User: What is the target, and what are the starting sequences meant to bind?

Expert: It is a DUF559 domain-containing protein, or possibly one domain of it, from an unclassified Elusimicrobiota bacterium. The site is mostly helical, mixing hydrophobic and charged side chains.

User: Here is the target: MKEQEIQTYLDKRLKETAEWINNAVRSRFLALSQACDQSSPVERILLAEMLIGLPEEVAIIPQKDITGMGFPCIVDFLLVLPHTKKSVIVECDGERHQKDPRTIKDDKKRDRRLLLSGIPVLRFTTDEILYHAADVIHELRKARDLFDR

And the starting 92-residue minibinder: SEIEEILKRMEKIVDKLKNEEIKEKFEKFKKYIKKKKNEENIYQIMLNFLLYIIFSAGENSKEALELLKEVVELARKHFPDFKFPYFYYLEQ

Co-folded model of the target and the binder:
């Protein structure tokens, strides 16, 4: 079931090549990619994967300052779900982020507080984005299905 | 095979970069490609890795950019409607 869904996503990506659809994704990518963290190579890769793999109605906001939501930080991506207007945070975790005990502890506290406020945080590693992008998009679709009800 | 030829060229590019993080990720990439050898998604995975090299390497990315263009053409040969949504990178 999960493998079949991933294969269907990959097949759709390879075959969803009608020029107007591809141009629409390209236009959104050009508009949003400049807002990504240019020092993180995988943020633009993940942006492109999300633009291809998520419905157009899911808003994607790179480098969003969420101080207005009560958390004084900038997240890699804020997704806004089209029906509920709820937010999902998506983070690209680098190697330092994964191995620094203080950063891990602070992230767990922040993520828990965000979840209790109704905002899930999904974190993906560089390797997941590079080699398992279909799994990443599958999980984001599941988050959408769960939280956009 | 065409995939093996691409992998040999990628290895030469990675070897010239003298970047241990990219080398480590390329070894994982090679293992993943060998496992997925006959799957339709292989072209997109190769393109994502080439974009990773280009975004990481800057000046040393010219050979990776050339190979990226060739992989797009190969993908279109097998999937005529294949469109590379990252074409913006090639025009910059």
């Amino acid at each position: 079931m999960k493998e079949q869904e991933i294969q269907t996503y990959l097949d759709k990506r390879l075959k969803e090549t009608a020029e107007w659809i591809n141009n629409a994704v390209r236009s959104r990518f050009l508009a949003l990619s400049q807002a990504c963290d240019q020092s993180s190579p995988v943020e633009r890769i993940l942006l492109a994967e999300m633009l291809i793999g998520l419905p157009e109605e899911v808003a994607i906001i790179p480098q969003k300052d969420i101080t207005g939501m009560g958390f004084p930080c900038i997240v890699d991506f804020l997704l806004v779900l089209p029906h509920t207007k709820k937010s999902v945070i998506v983070e690209c975790d680098g190697e330092r982020h994964q191995k620094d005990p203080r950063t891990i502890k602070d992230d767990k506290k922040r993520d828990r507080r965000l979840l209790l406020s109704g905002i899930p945080v999904l974190r993906f590693t560089t390797d997941e984005i590079l080699y398992h992008a279909a799994d990443v998009i599958h999980e984001l679709r599941k988050a959408r299905d769960l939280f956009d009800r | 095979s065409e995939i093996e030829e691409i992998l040999k060229r990628m290895e030469k590019i990675v070897d010239k970069l003298k970047n241990e993080e990219i080398k480590e990720k390329f070894e994982k990439f090679k293992k993943y490609i060998k496992k997925k050898k006959n799957e339709e998604n292989i072209y997109q995975i190769m393109l994502n890795f080439l974009l990773y090299i280009i975004f990481s390497a800057g000046e040393n990315s010219k050979e990776a950019l050339e190979l990226l263009k060739e992989v797009v053409e190969l993908a279109r040969k097998h999937f005529p409607d294949f469109k590379f949504p990252y074409f913006y990178y090639l025009e910059q």

How do they meet?

Expert: Binder helix 2 lies against target D127 and Y131, helix 3 against P41, I45 and E49, and helix 5 against F29, A48 and I52. All structures and binding effects here are computed by a model, not measured. Each round mutates the best design so far.

User: Would F55Q+Y86N in the binder help or hurt?

Expert: Hurt, and badly, in the prediction. F55 in helix 3 covers target P41, R44 and I45, while Y86 in helix 5 touches A48. With both rings replaced by amides, no reliable pose emerges, plausibly because hydrophobic cover is lost.

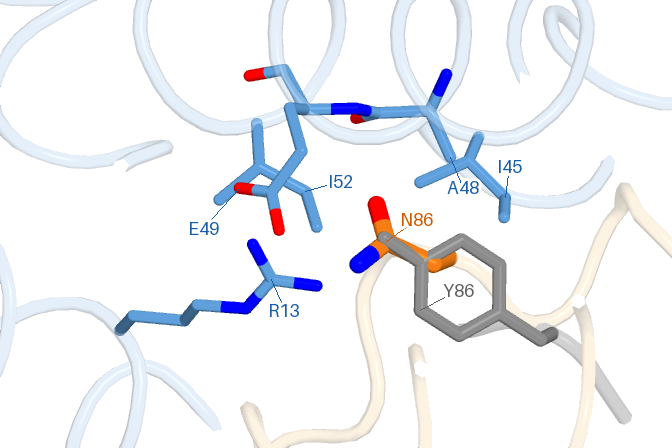
Y86N is overlaid on the earlier pose near target A48 and I52, with the old side chain gray, the new orange and target residues blue. Each close-up shows one of several predicted models, with close polar atoms joined by dashes; the text follows the consensus of the predictions, so the two can differ.

User: Does E40Q+F82Y+E91L make a better or worse binder?

Expert: A better one, as modelled, so all three are kept. None touches the target steadily, before or after, leaving the cause unclear. The pose shifts: binder I45 takes over from F49 against target Y131, and binder P85 leaves target I52.

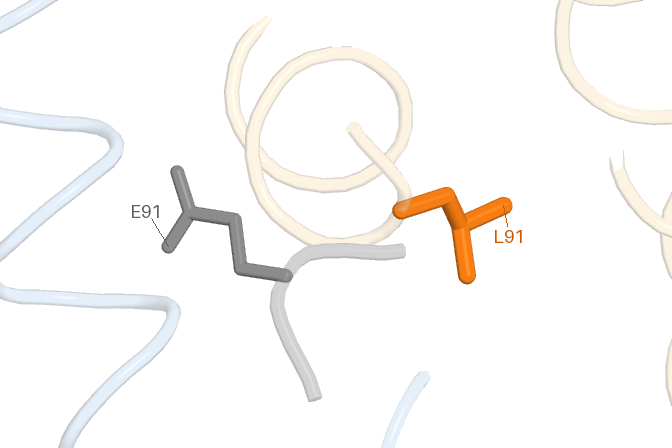
E91L is shown in the new pose, with no target residue close enough to draw.

User: Is F49L+Y52F a gain-of-binding variant?

Expert: No, predicted binding is about level, so neither is kept. In helix 3, L49 gives up the contact with target L130. F52 holds target P41, V42 and L130 as tyrosine does and adds I45, perhaps compensating.

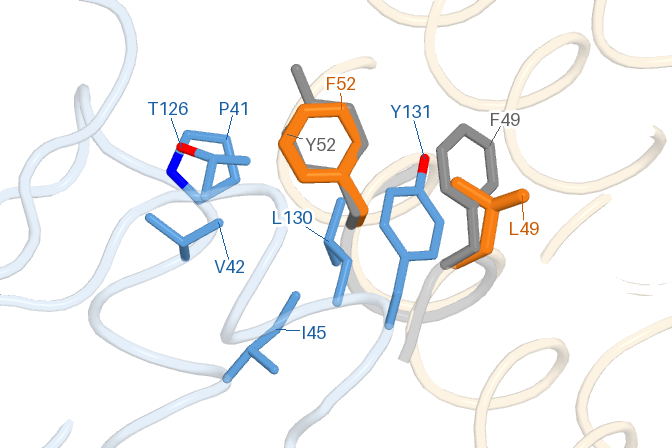
Y52F and F49L appear with target P41, V42, I45 and L130.

User: Briefly, how does Y32W+F55L change binding?

Expert: It erodes predicted binding. W32 in helix 2 still meets target Y131 and H132, but the pose moves, and both L55 and binder N48 lose target I45. Leucine may be too small to replace the ring.

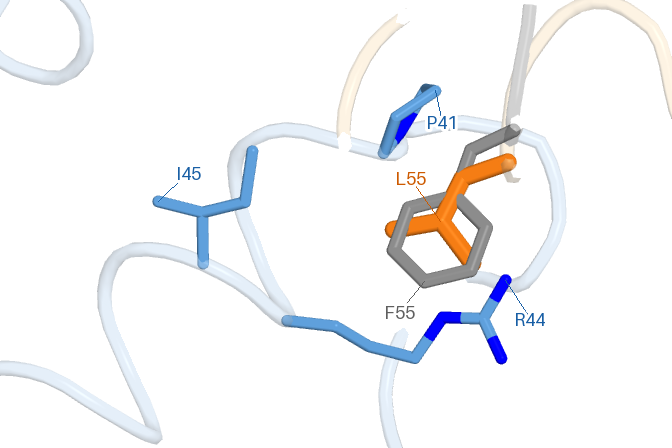
F55L is shown in the new pose beside target P41, R44 and I45.

User: Does N48H+Y82F+Y86E bind more strongly than the best design so far?

Expert: No, it is expected to bind more weakly. H48 in helix 3 keeps asparagine's contact with target I45 and hydrogen bond to E49, and adds a bond to the L130 backbone. Positions 82 and 86 stay out of steady contact, so the contacts don't explain the decline.

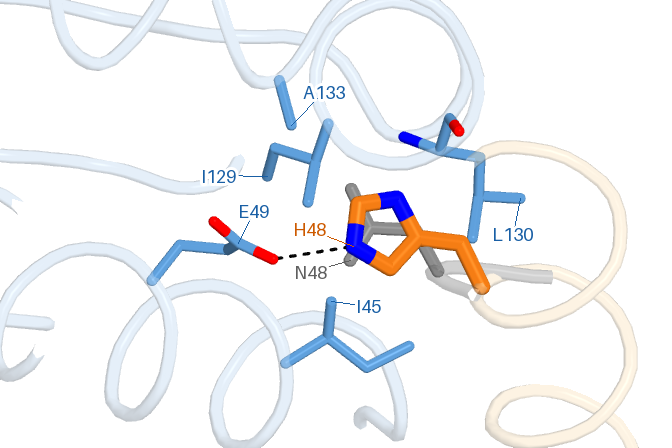
N48H appears with target I45, E49 and L130.

User: Would I45V+Y86F+F87N help or hurt?

Expert: Neither, by the prediction, and they are dropped. Binder V45 still rests on target Y131. In helix 5, N87 loses target I52 and only grazes A48, while F86 settles onto A48, so one ring may stand in for another.

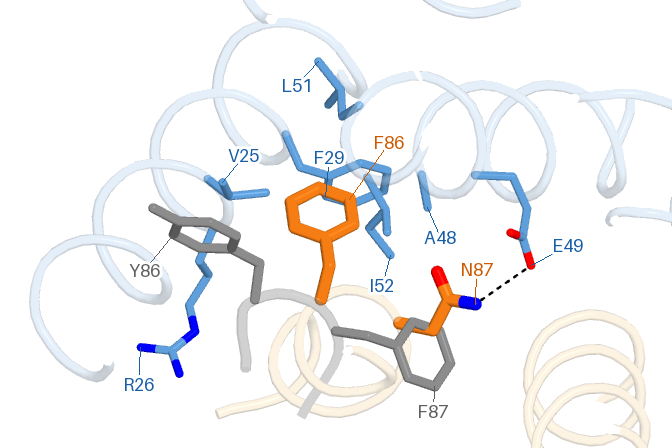
Y86F and F87N are shown in the new pose near target F29, A48 and I52.

User: Is N19D+F87L+Y89E a better or worse binder?

Expert: Worse, as computed. L87 loses target I52 and, as the pose shifts, binder I45 leaves target Y131. E89 gains a backbone hydrogen bond with target R26, apparently too little to compensate. Loop position 19 has no steady contact either way.

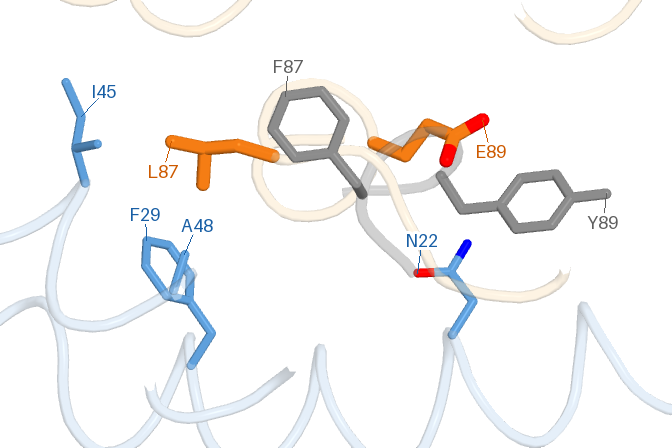
F87L and Y89E are shown in the new pose near target N22, F29 and A48.

User: Should Y52F+F87L count as a gain of binding?

Expert: No, as a predicted loss. F52 keeps target P41, V42 and L130, while L87 again loses I52. That lost packing, with no other ring stepping in, is a plausible cause, though the missing hydroxyl at 52 may contribute.

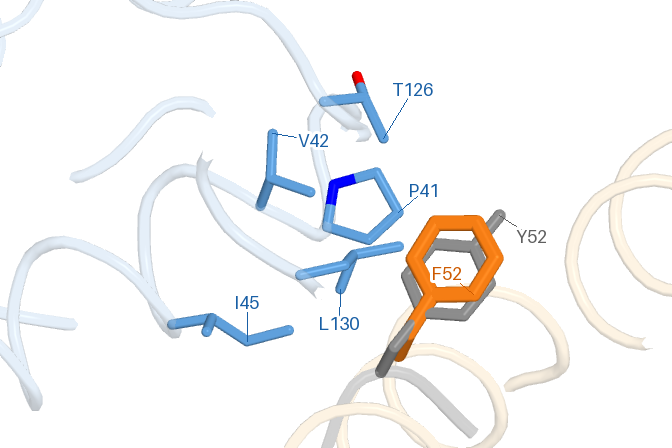
Y52F appears with target P41, V42 and L130.

User: What does Q44D+F55Y+Y86W do to binding?

Expert: It sharply erodes predicted binding, leaving no trustworthy pose. Q44 in helix 3 hydrogen-bonds to target E49, which aspartate would likely repel. Y55 also brings a hydroxyl to a largely hydrophobic patch, and W86 adds bulk, so the cause can't be singled out.

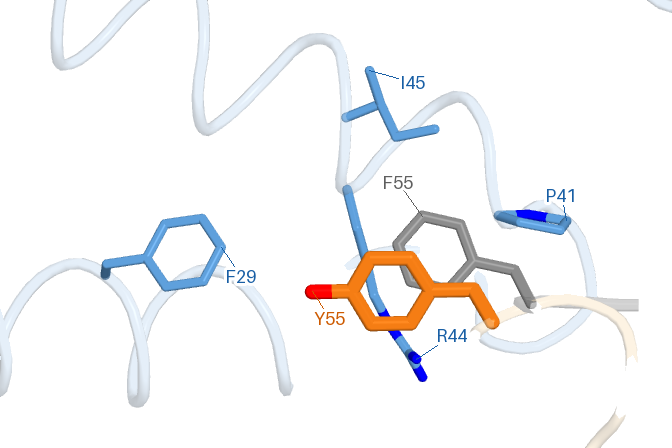
F55Y appears with target P41, R44 and I45.

User: Does Y52V+F55H bring stronger binding?

Expert: No, modelled binding is far weaker, again without a dependable pose. The two original rings together cover target P41, V42, R44, I45 and L130. A small valine and a polar histidine probably can't fill that surface.

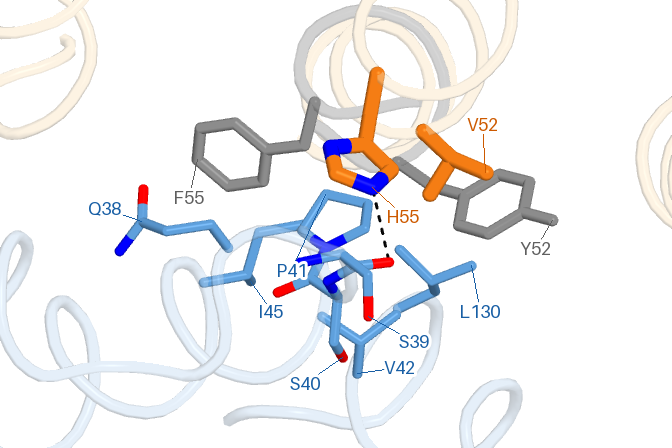
F55H and Y52V appear with target P41, V42, I45 and L130.

User: Would Y32H+Q92W help or hurt?

Expert: Help, the model predicts, and both are kept. H32 touches target Y131 and H132 just as tyrosine does, and the terminal residue 92 has no steady contact before or after. Binder E24 even nears the like-charged target E95, so the contacts leave this gain unexplained.

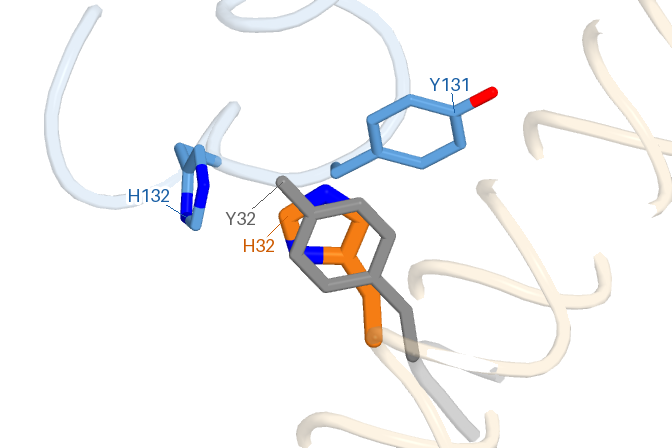
Y32H appears with target Y131 and H132.

User: Does K28E+Y86F make the binder better or worse?

Expert: Far worse, as predicted. K28 in helix 2 forms a salt bridge with target D127 and lies against Y131. Glutamate loses both and sets acid beside acid, the likeliest cause. Position 86 trades packing on target N22 for a backbone hydrogen bond, and binder N48 loses target I45.

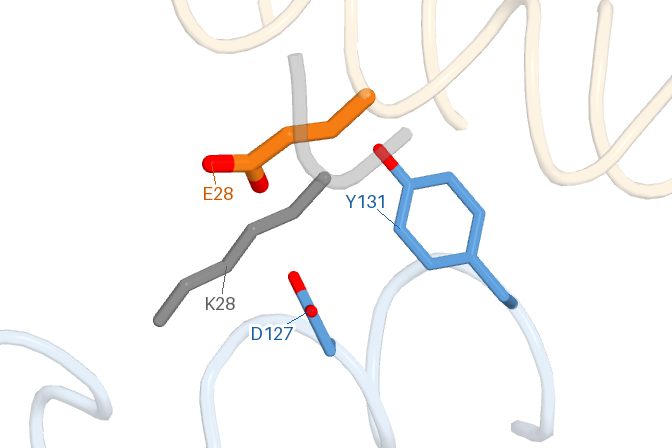
K28E appears with target D127 and Y131.

User: Is K36F+Q44A a gain-of-binding variant?

Expert: No, it is computed to lose binding. Alanine cannot make Q44's hydrogen bond to target E49, which probably matters, and binder N48 slips off target I45. Loop residue 36 only brushes the target with either side chain.

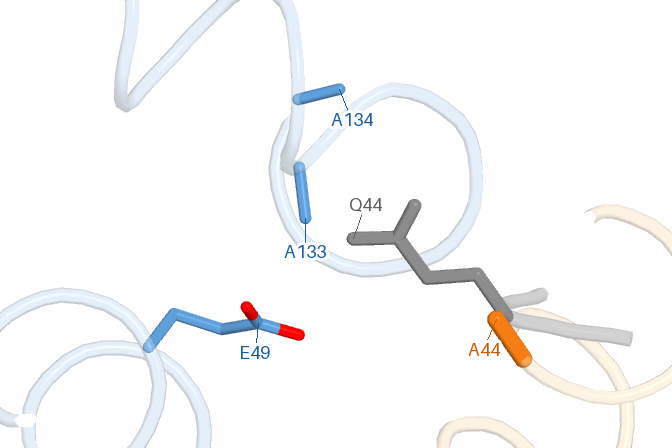
Q44A appears with target E49, A133 and A134.

User: How does K83R+F84Y affect binding?

Expert: It boosts predicted binding, and both carry forward. In the loop before helix 5, Y84 keeps phenylalanine's contact with target I52, and also packs against E49 and hydrogen-bonds to it. R83 only skims I52. The new hydroxyl is an appealing explanation, though it isn't tested alone.

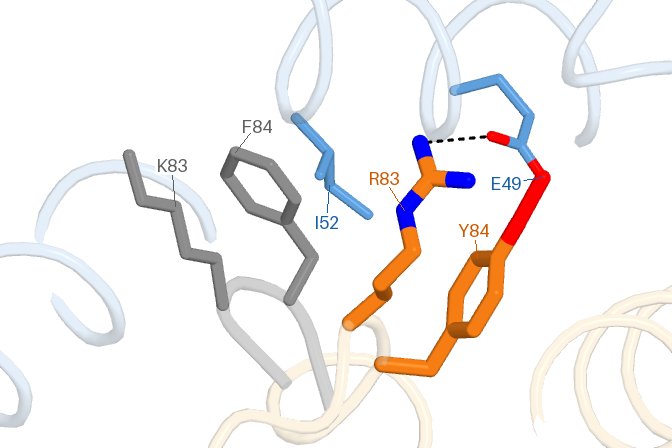
F84Y and K83R are shown in the new pose beside target E49 and I52.

User: Does N48Q+F55M strengthen binding?

Expert: No, expected binding falls steeply. Q48 still bonds to target E49, but both it and M55 lose target I45. Binder Q44 also loses E49, and binder I45 loses Y131. The longer amide and flexible methionine seem to unsettle helix 3.

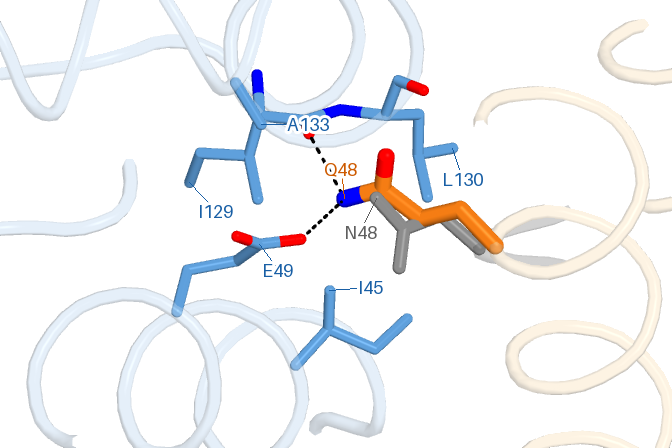
N48Q appears with target I45, E49 and L130.

User: Would K28R+Q44M help or hurt?

Expert: Hurt greatly, the prediction says, with no credible pose. Methionine can't replace Q44's hydrogen bond to target E49. Arginine keeps the charge that suits target D127, but its broader tip may fit poorly beside Y131. Either could be responsible.

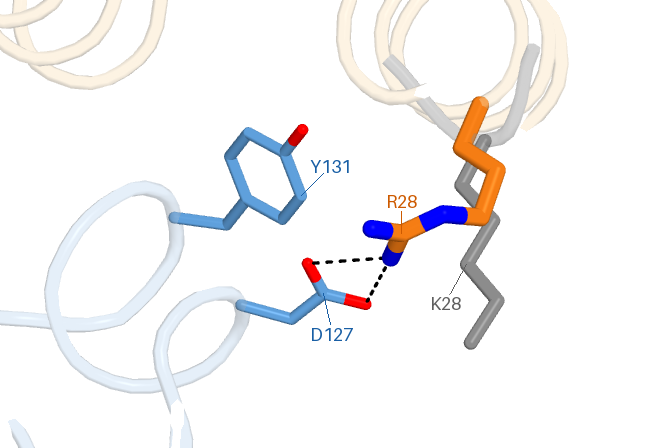
K28R appears with target D127 and Y131.

User: Is Y52F+Y86F+L90V a better or worse binder?

Expert: Worse, as modelled. F52 keeps its contacts, but F86 moves from target A48 and I52 to N22, and V90 moves from F29 to R26. Helix 5 trades hydrophobic partners for polar ones, which may explain the loss.

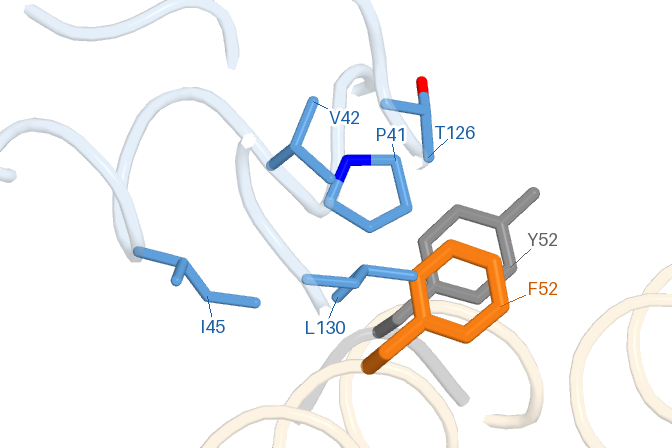
Y52F appears with target P41, V42 and L130.

User: Which design comes out best overall?

Expert: The one carrying Y32H+E40Q+F82Y+K83R+F84Y+E91L+Q92W, which has a confidently modelled interface and is predicted to bind far better than the start: SEIEEILKRMEKIVDKLKNEEIKEKFEKFKKHIKKKKNEQNIYQIMLNFLLYIIFSAGENSKEALELLKEVVELARKHFPDYRYPYFYYLLW

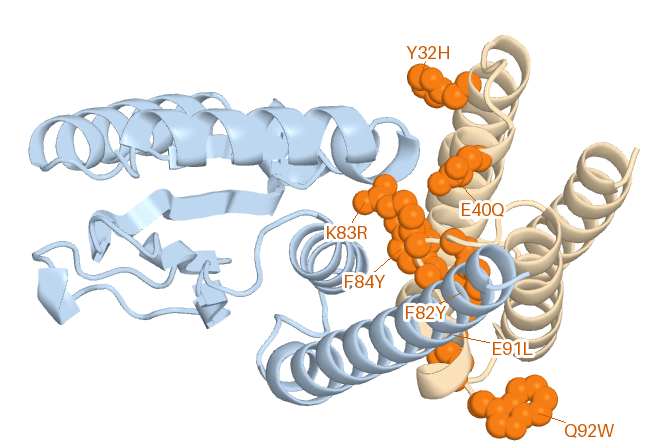
The final complex shows the target in pale blue, the binder in pale orange and the changed side chains as orange spheres.

User: What does this target want from a binder?

Expert: The predictions favor aromatic rings over the target's P41, V42, I45 and L130 patch, supplied by binder Y52 and F55. Every variant replacing F55 fares worse, though each carries other mutations too.

They also favor neutral hydrogen-bond donors around target E49, namely binder Q44, N48 and Y84. Near target D127 they favor lysines at binder 25 and 28, with binder F29, H32 and I45 against target Y131. In helix 5, bulky hydrophobic side chains at 86, 87 and 90 cover target F29, A48 and I52.

The predictions argue against acids facing target D127 or E49, against losing Q44's hydrogen bond, and against shrinking the helix 3 rings. Extra contacts alone do not ensure a predicted gain.